# Editing a helical minibinder against a DoxX family protein

A lysine stands among the leucines and methionines of this binding site, offering both a hydrocarbon stem to pack against and a charged tip for hydrogen bonding. It belongs to the target, a DoxX family protein from Actinomycetes, which is paired here with a 72-residue minibinder. Every structure, gain, loss and tie described below is computed rather than measured.

Target sequence: MNLIHAAGRALTGIPYMILGYDAATAPGARVEAASPLLDKIRTVIPLPTDNETIVRANGAAQVLGGAMIATGLGARPGAVLLAASLVPTTFAGHAFWEIDDPMQHKMQQIQFLKNVSMLGGALAVLVASRHQS

Starting binder: DKEMEIEMLQNLIIMYITIAGGDFFLLDEKLHEEKDGNPAAAKAIEDYKASIPASFKTIAETTAELNAVKAQ

Co-folded model of the target and the binder:
Amino acid sequence: MNLIHAAGRALTGIPYMILGYDAATAPGARVEAASPLLDKIRTVIPLPTDNETIVRANGAAQVLGGAMIATGLGARPGAVLLAASLVPTTFAGHAFWEIDDPMQHKMQQIQFLKNVSMLGGALAVLVASRHQS
Amino acid sequence: DKEMEIEMLQNLIIMYITIAGGDFFLLDEKLHEEKDGNPAAAKAIEDYKASIPASFKTIAETTAELNAVKAQ
Repeated sequence: MNLIHAAGRALTGIPYMILGYDAATAPGARVEAASPLLDKIRTVIPLPTDNETIVRANGAAQVLGGAMIATGLGARPGAVLLAASLVPTTFAGHAFWEIDDPMQHKMQQIQFLKNVSMLGGALAVLVASRHQS
Repeated sequence: DKEMEIEMLQNLIIMYITIAGGDFFLLDEKLHEEKDGNPAAAKAIEDYKASIPASFKTIAETTAELNAVKAQ
């Protein structure tokens, strides 16, 4: 086992598991933040359930994808799953350019940048996994 | 606001952890290139060897700041 690669998987995958668990078990304001996007998506695609359940399911997908990355068991499908989950979440919840309050603007900007970094981690997994086939 | 500062520091820690993870992948890639005889990889390997400990130092400092804010 390549310890350098394993460290990369753990540091990339574990944050998804932590954040995904929080979203799945205690979604909180994420439901309200995601609702404008989810309601817009419903005009094109029939979503099978309410917005809270979708947010919880997205969190569960992040836990699963994070674990797949961290363990190396299905790292490429895990990375794809996480990118598919995180892109809509980032734009639904952290559009900091629309926020006028300076403190909320800064908080949402940090969260947006964190998610961009997590997306970068998922892309690194996809690139690194070409050596494992 | 104390609660907002805690949340911001938590998100910064997550961001730094993920960046460090990416650096490990890039280091692994350059070690692979060096094994294949690419001499240009040696400088990149040394740069990542320096940047990864710096990332962990930043994570530790940010965690200490988070704990200090929580203790207020």

The binder lays its first helix across a largely helical surface. At one end, binder Met4 and Met8 rest on target Met107, and binder Glu7 hydrogen-bonds to target Gln111. Binder Asn11, Ile14 and Met15 surround the lysine, target Lys114. Farther along, binder Phe24 and Phe25 meet the target's N-terminal helix, and binder Glu29 forms a salt bridge with target Arg130. This design is the first running best, and every edit is made in the binder.

## Mutant 1: p.Ala20Val

The binder bearing p.Ala20Val is predicted to perform like the running best. Alanine only grazes target Leu11, whereas valine, with two more methyl groups, packs against it. The pairing is chemically reasonable but apparently adds too little to matter, and alanine stays.

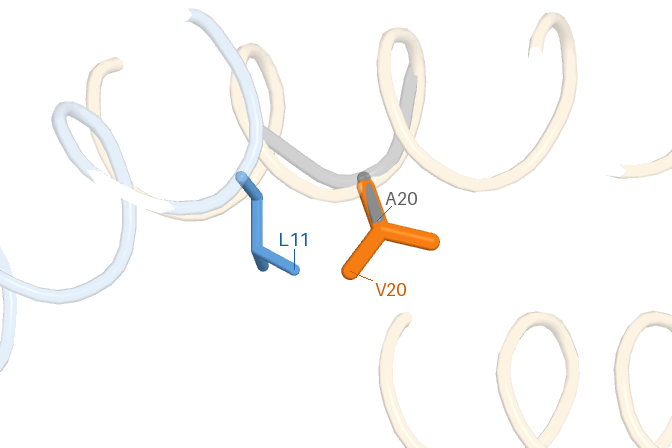
The p.Ala20Val edit beside target Leu11, with the old side chain in gray, the new one in orange and the target in blue. Dashes in these pictures mark polar contacts in a single prediction; a bond that most other predictions lack is treated as absent in the text.

## Mutant 2: p.Gly21Leu

The p.Gly21Leu variant's predicted affinity sinks far below that of the running best. Binder Gly21 lightly brushes target Gly8, Leu11 and Thr12, and with leucine no reliable bound arrangement emerges. Glycine lets helices approach closely, so its sparse contacts probably signal a lack of room. The edit is discarded.

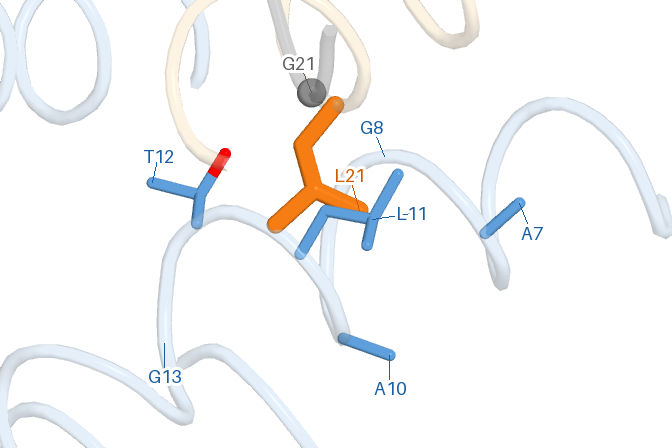
The p.Gly21Leu variant laid onto the earlier pose, near target Gly8, Leu11 and Thr12.

## Mutant 3: p.Ile17Trp

In the presence of p.Ile17Trp, modelled binding to the target appears diminished. Isoleucine makes an aliphatic contact with target Leu11, while the tryptophan mutant cannot be placed with confidence. Both side chains are hydrophobic, which points to the size or shape of the indole as the difficulty. Isoleucine is retained.

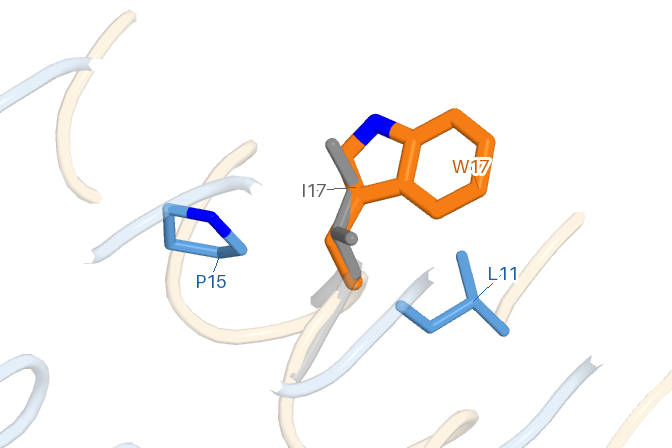
The p.Ile17Trp edit with target Leu11 and Pro15.

## Mutant 4: p.Leu31Ile

Here p.Leu31Ile keeps predicted binding steady. Binder Leu31 lies at the fringe of the interface, just reaching target Ile4, and isoleucine does the same. Moving a branch point presumably matters little to so slight a contact, and the running best is unchanged.

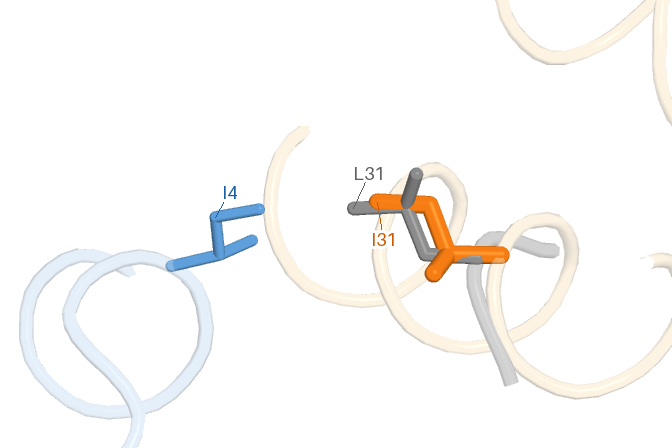
The p.Leu31Ile edit beside target Ile4.

## Mutant 5: p.Leu12Lys

The binder bearing p.Leu12Lys is expected to match the running best. Leucine lies against target Ile110, and lysine preserves that contact. Its methylene chain can plausibly stand in for leucine while the charged end stays exposed. With no clear gain, the edit is not carried forward.

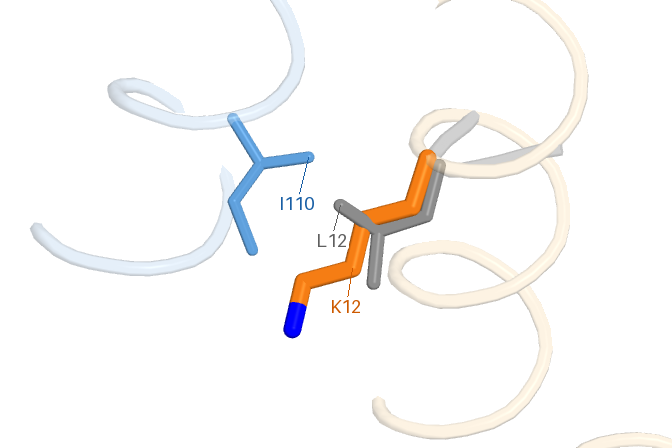
The p.Leu12Lys edit beside target Ile110.

## Mutant 6: p.Asp28Leu

The p.Asp28Leu variant's computed affinity falls far below that of the running best. Binder Asp28 hydrogen-bonds to Asn2, in a loop at the target's N-terminus. Leucine is similarly branched, but its side chain cannot accept a hydrogen bond, and the mutant has no dependable position on the target. Loss of the polar link is a likely cause, and aspartate stays.

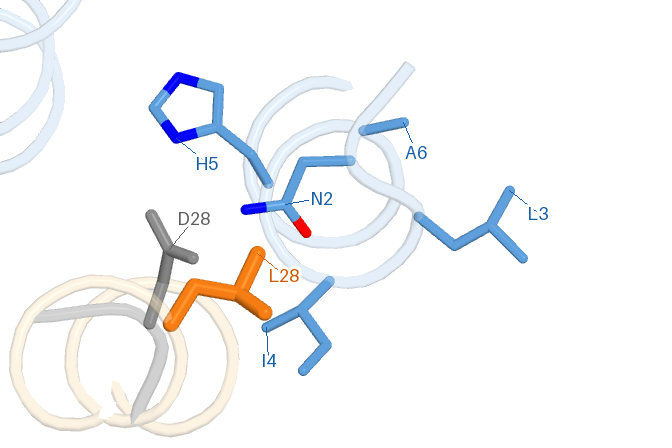
The p.Asp28Leu variant superimposed on the earlier pose, near target Asn2, Ile4 and His5.

## Mutant 7: p.Gly21Tyr

In the presence of p.Gly21Tyr, predicted binding is greatly diminished. Glycine's light contacts with target Gly8, Leu11 and Thr12 give way to an uncertain complex. An aromatic ring thus fares as poorly as leucine, strengthening the inference that bulk here holds the helices apart. Glycine is kept.

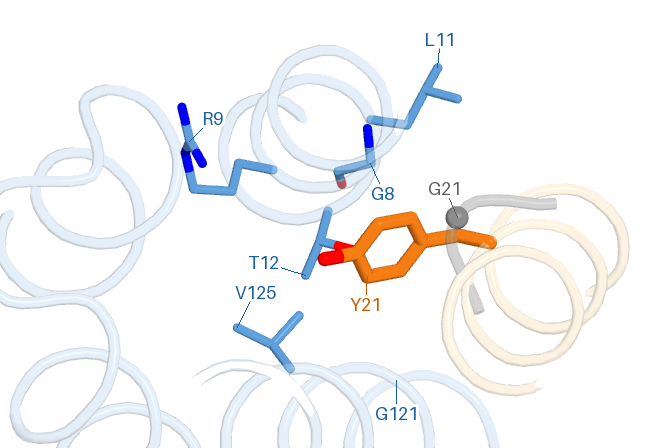
The p.Gly21Tyr edit among target Gly8, Leu11, Thr12, Gly121 and Val125.

## Mutant 8: p.Asn11Trp

Here p.Asn11Trp sharply lowers predicted binding. Binder Asn11 fits against target Gln111 and Lys114 and hydrogen-bonds to the lysine. With tryptophan, no convincing binding mode is found. The indole lacks asparagine's acceptor oxygen and is much larger, so lost bonding, crowding or both may be responsible. The edit is dropped.

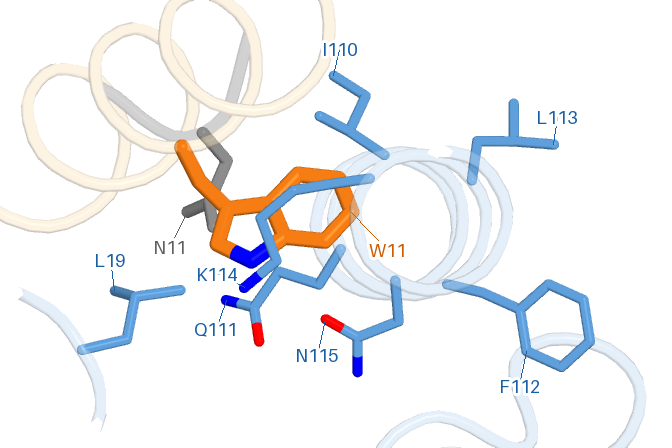
The p.Asn11Trp variant laid onto the earlier pose, near target Ile110, Gln111, Lys114 and Asn115.

## Mutant 9: p.Met4Leu

The binder bearing p.Met4Leu performs like the running best in the predictions. Near the start of the binder's first helix, methionine and leucine each cover target Met103 and Met107. These flexible, nonpolar partners seem able to accommodate either shape. Methionine remains in place.

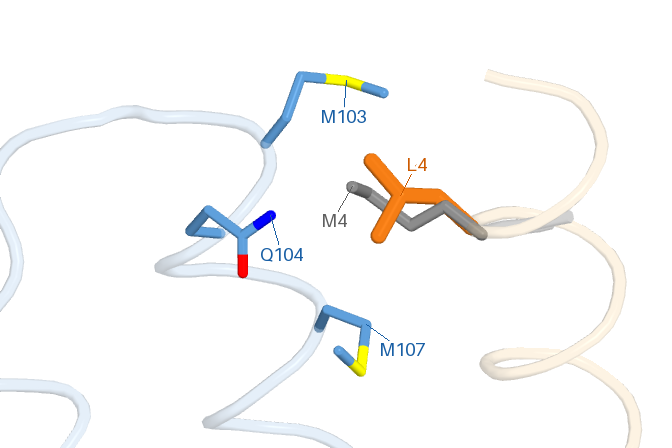
The p.Met4Leu edit with target Met103, Gln104 and Met107.

## Mutant 10: p.Phe24Asn

The p.Phe24Asn variant's affinity is predicted to sink below that of the running best. The phenyl ring covers a nonpolar patch formed by target Ile4, Ala7 and Leu11, whereas the asparagine mutant's placement is unresolved. A small polar amide is probably a poor cover for that surface, and phenylalanine stays.

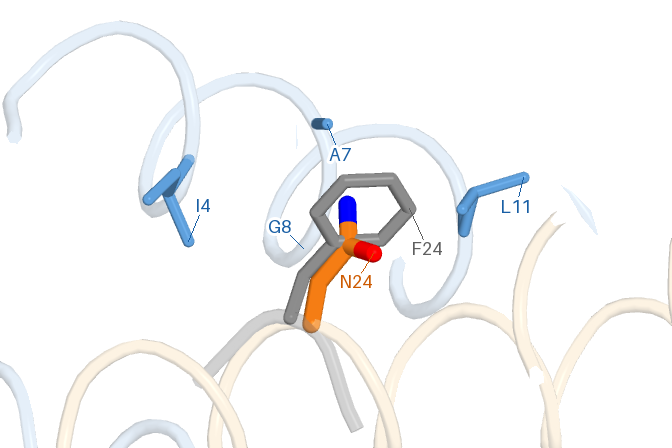
The p.Phe24Asn edit facing target Ile4, Ala7, Gly8 and Leu11.

## Mutant 11: p.Met8Asp

In the presence of p.Met8Asp, computed binding appears severely diminished. Binder Met8 nestles against target Lys106, Met107 and Ile110, but aspartate yields no trustworthy complex. Despite the nearby lysine, this spot seems to favor nonpolar reach. A short carboxylate is costly to bury and also tends to weaken a helix. The edit is rejected.

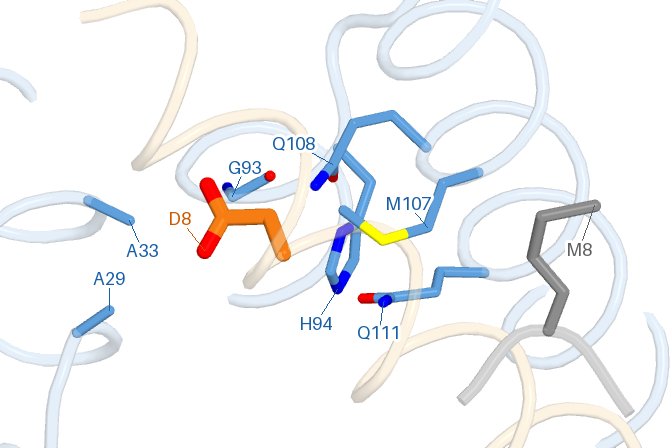
The p.Met8Asp variant overlaid on the earlier pose, with target residues including His94, Met107, Gln108 and Gln111.

## Mutant 12: p.Thr62Leu

Here p.Thr62Leu leaves modelled binding about where it was. Position 62 is in the binder's second helix, where neither threonine nor leucine makes a lasting contact with the target. The added hydrophobic surface has no partner across the interface, and threonine is retained.

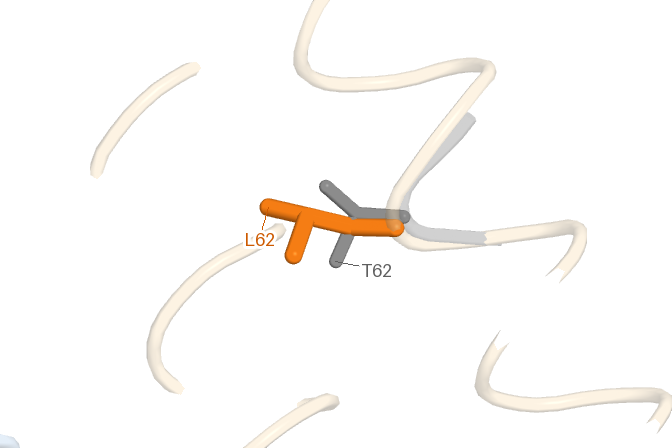
The p.Thr62Leu edit, with no target residue close enough to be drawn.

## Mutant 13: p.Ile17Phe

The binder bearing p.Ile17Phe is predicted to underperform the running best. Isoleucine's packing against target Leu11 gives way to a poorly defined complex. Phenylalanine is smaller than tryptophan yet also loses ground, suggesting that this position prefers a compact aliphatic group to a ring. Isoleucine again stays.

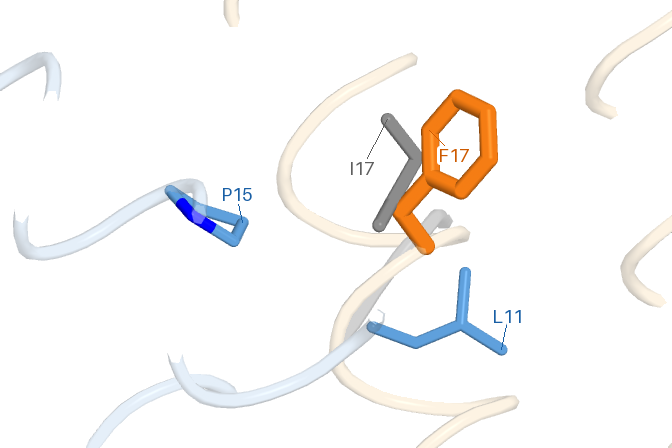
The p.Ile17Phe edit with target Leu11 and Pro15.

## Mutant 14: p.Phe25Lys

The p.Phe25Lys variant's expected affinity drops far below that of the running best. Binder Phe25 bridges two target helices, touching His5, Gly8 and Arg9 on one and Ala124, Val125 and Ala128 on the other. The lysine mutant finds no reliable seat. A positive charge is probably unwelcome in this largely nonpolar groove beside an arginine, and the edit is set aside.

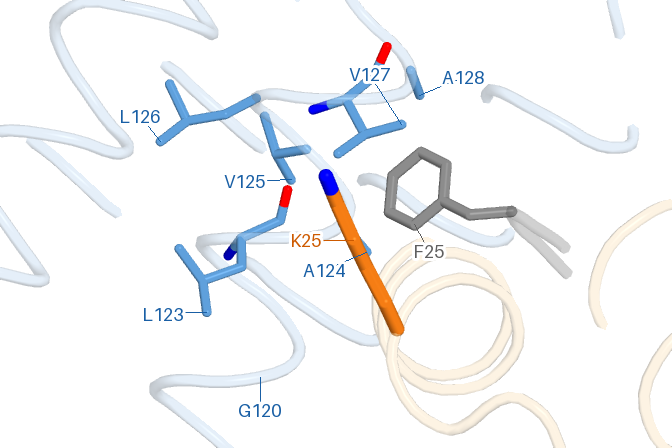
The p.Phe25Lys variant laid onto the earlier pose, near target Ala124, Val125, Val127 and Ala128.

## Mutant 15: p.Asp28Thr

In the presence of p.Asp28Thr, predicted binding is much diminished. Aspartate bonds to target Asn2, while the threonine complex is too uncertain for contacts to be assigned. Threonine can form hydrogen bonds, so polarity alone seems insufficient, and the carboxylate's charge or geometry may matter. Aspartate is kept.

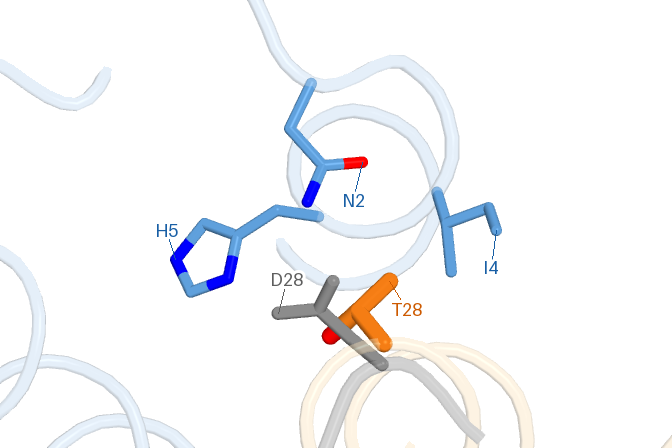
The p.Asp28Thr variant superimposed on the earlier pose, near target Asn2, Ile4 and His5.

## Mutant 16: p.Phe25Leu

Here p.Phe25Leu raises predicted binding. Leucine gives up the contact with target Arg9 but still fits against target His5, Gly8, Ala124, Val125 and Ala128. Its neighbors gain packing as well: binder Phe24 with target Gly8, binder Leu26 with target Ala124, and binder Asp28 with target His5.

A smaller side chain that remains nonpolar, as lysine does not, may let this whole stretch of helix settle closer. The mutant becomes the running best.

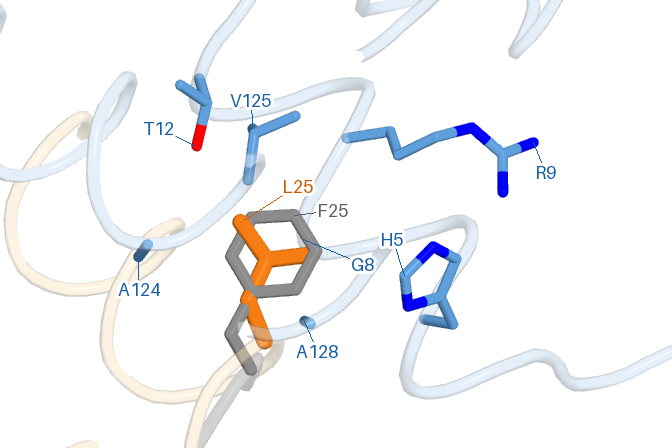
The p.Phe25Leu edit among target His5, Gly8, Arg9, Ala124, Val125 and Ala128.

## Mutant 17: p.Asp28Ile

The binder bearing p.Asp28Ile is predicted to underperform the new running best by a wide margin. In this background, binder Asp28 hydrogen-bonds to target Asn2 and His5 and also leans on the histidine. Isoleucine's side chain cannot supply those bonds, and the bound arrangement becomes uncertain. Together with leucine and threonine, it suggests a specific role for aspartate, which stays.

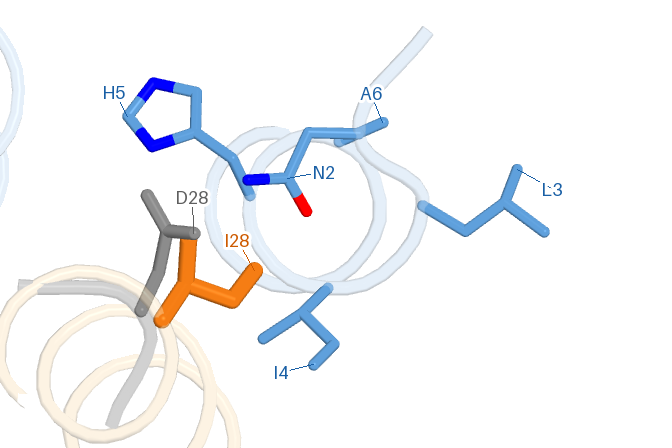
The p.Asp28Ile variant overlaid on the earlier pose, near target Asn2, Ile4 and His5.

## Mutant 18: p.Ile19Lys

The p.Ile19Lys variant's predicted affinity rises above that of the running best. Isoleucine only skims target Ser117, whereas lysine forms a backbone hydrogen bond with it. Binder Met15 also gains a backbone hydrogen bond to that serine, and binder Thr18 trades its packing there for a hydrogen bond while reaching target Pro15. Binder Asn11 loses its packing against target Lys114 but keeps the hydrogen bond.

The gain plausibly comes from this reorganized polar network, although the contacts show no direct role for the new charge. The edit is carried forward.

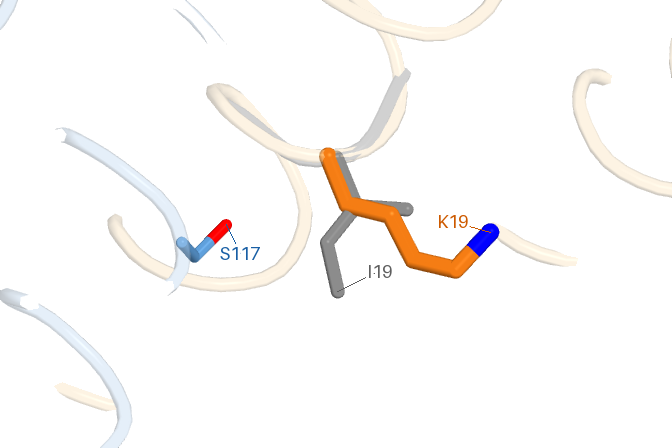
The p.Ile19Lys edit beside target Ser117.

## The design with p.Ile19Lys and p.Phe25Leu

The best design overall carries these two edits. It is predicted to bind far better than the starting binder, and its interface is modelled with moderate confidence.

Final binder: DKEMEIEMLQNLIIMYITKAGGDFLLLDEKLHEEKDGNPAAAKAIEDYKASIPASFKTIAETTAELNAVKAQ

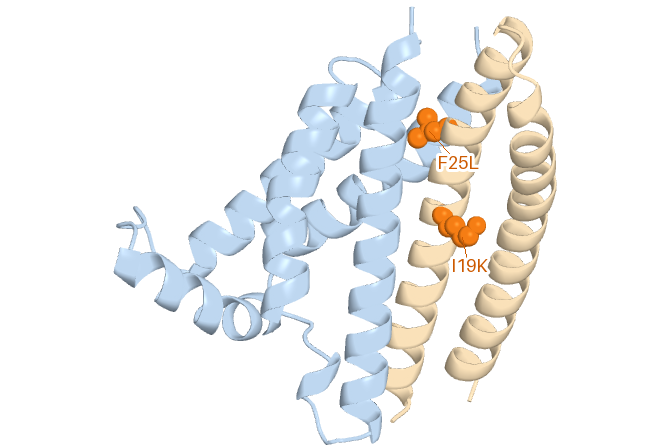
The whole final complex, with the target in pale blue, the binder in pale orange and the side chains from p.Ile19Lys and p.Phe25Leu as orange spheres.

## What this target wants from a binder

The predictions favor one closely fitting helix with nonpolar side chains sized to their sites. Binder Met8 covers the patch around target Met107 and Ile110, binder Ile17 and Phe24 meet target Leu11, and binder Leu25 suits the groove between target Gly8 and Val125 better than phenylalanine does. Glycine at binder position 21 appears to permit the close approach.

The favored polar residues have definite partners: binder Asn11 with target Lys114, binder Thr18 and Lys19 with target Ser117, and binder Asp28 with target Asn2 and His5. Binder positions 4, 12, 20, 31 and 62 each tolerate the one substitution tried, without clear benefit.

On the binder, the predictions argue against bulk at position 21, aromatic rings at 17, tryptophan at 11, and the charged or polar replacements tried at 8, 24 and 25. They also favor leaving Asp28 alone, since neither an aliphatic side chain nor threonine's hydroxyl makes up for its carboxylate.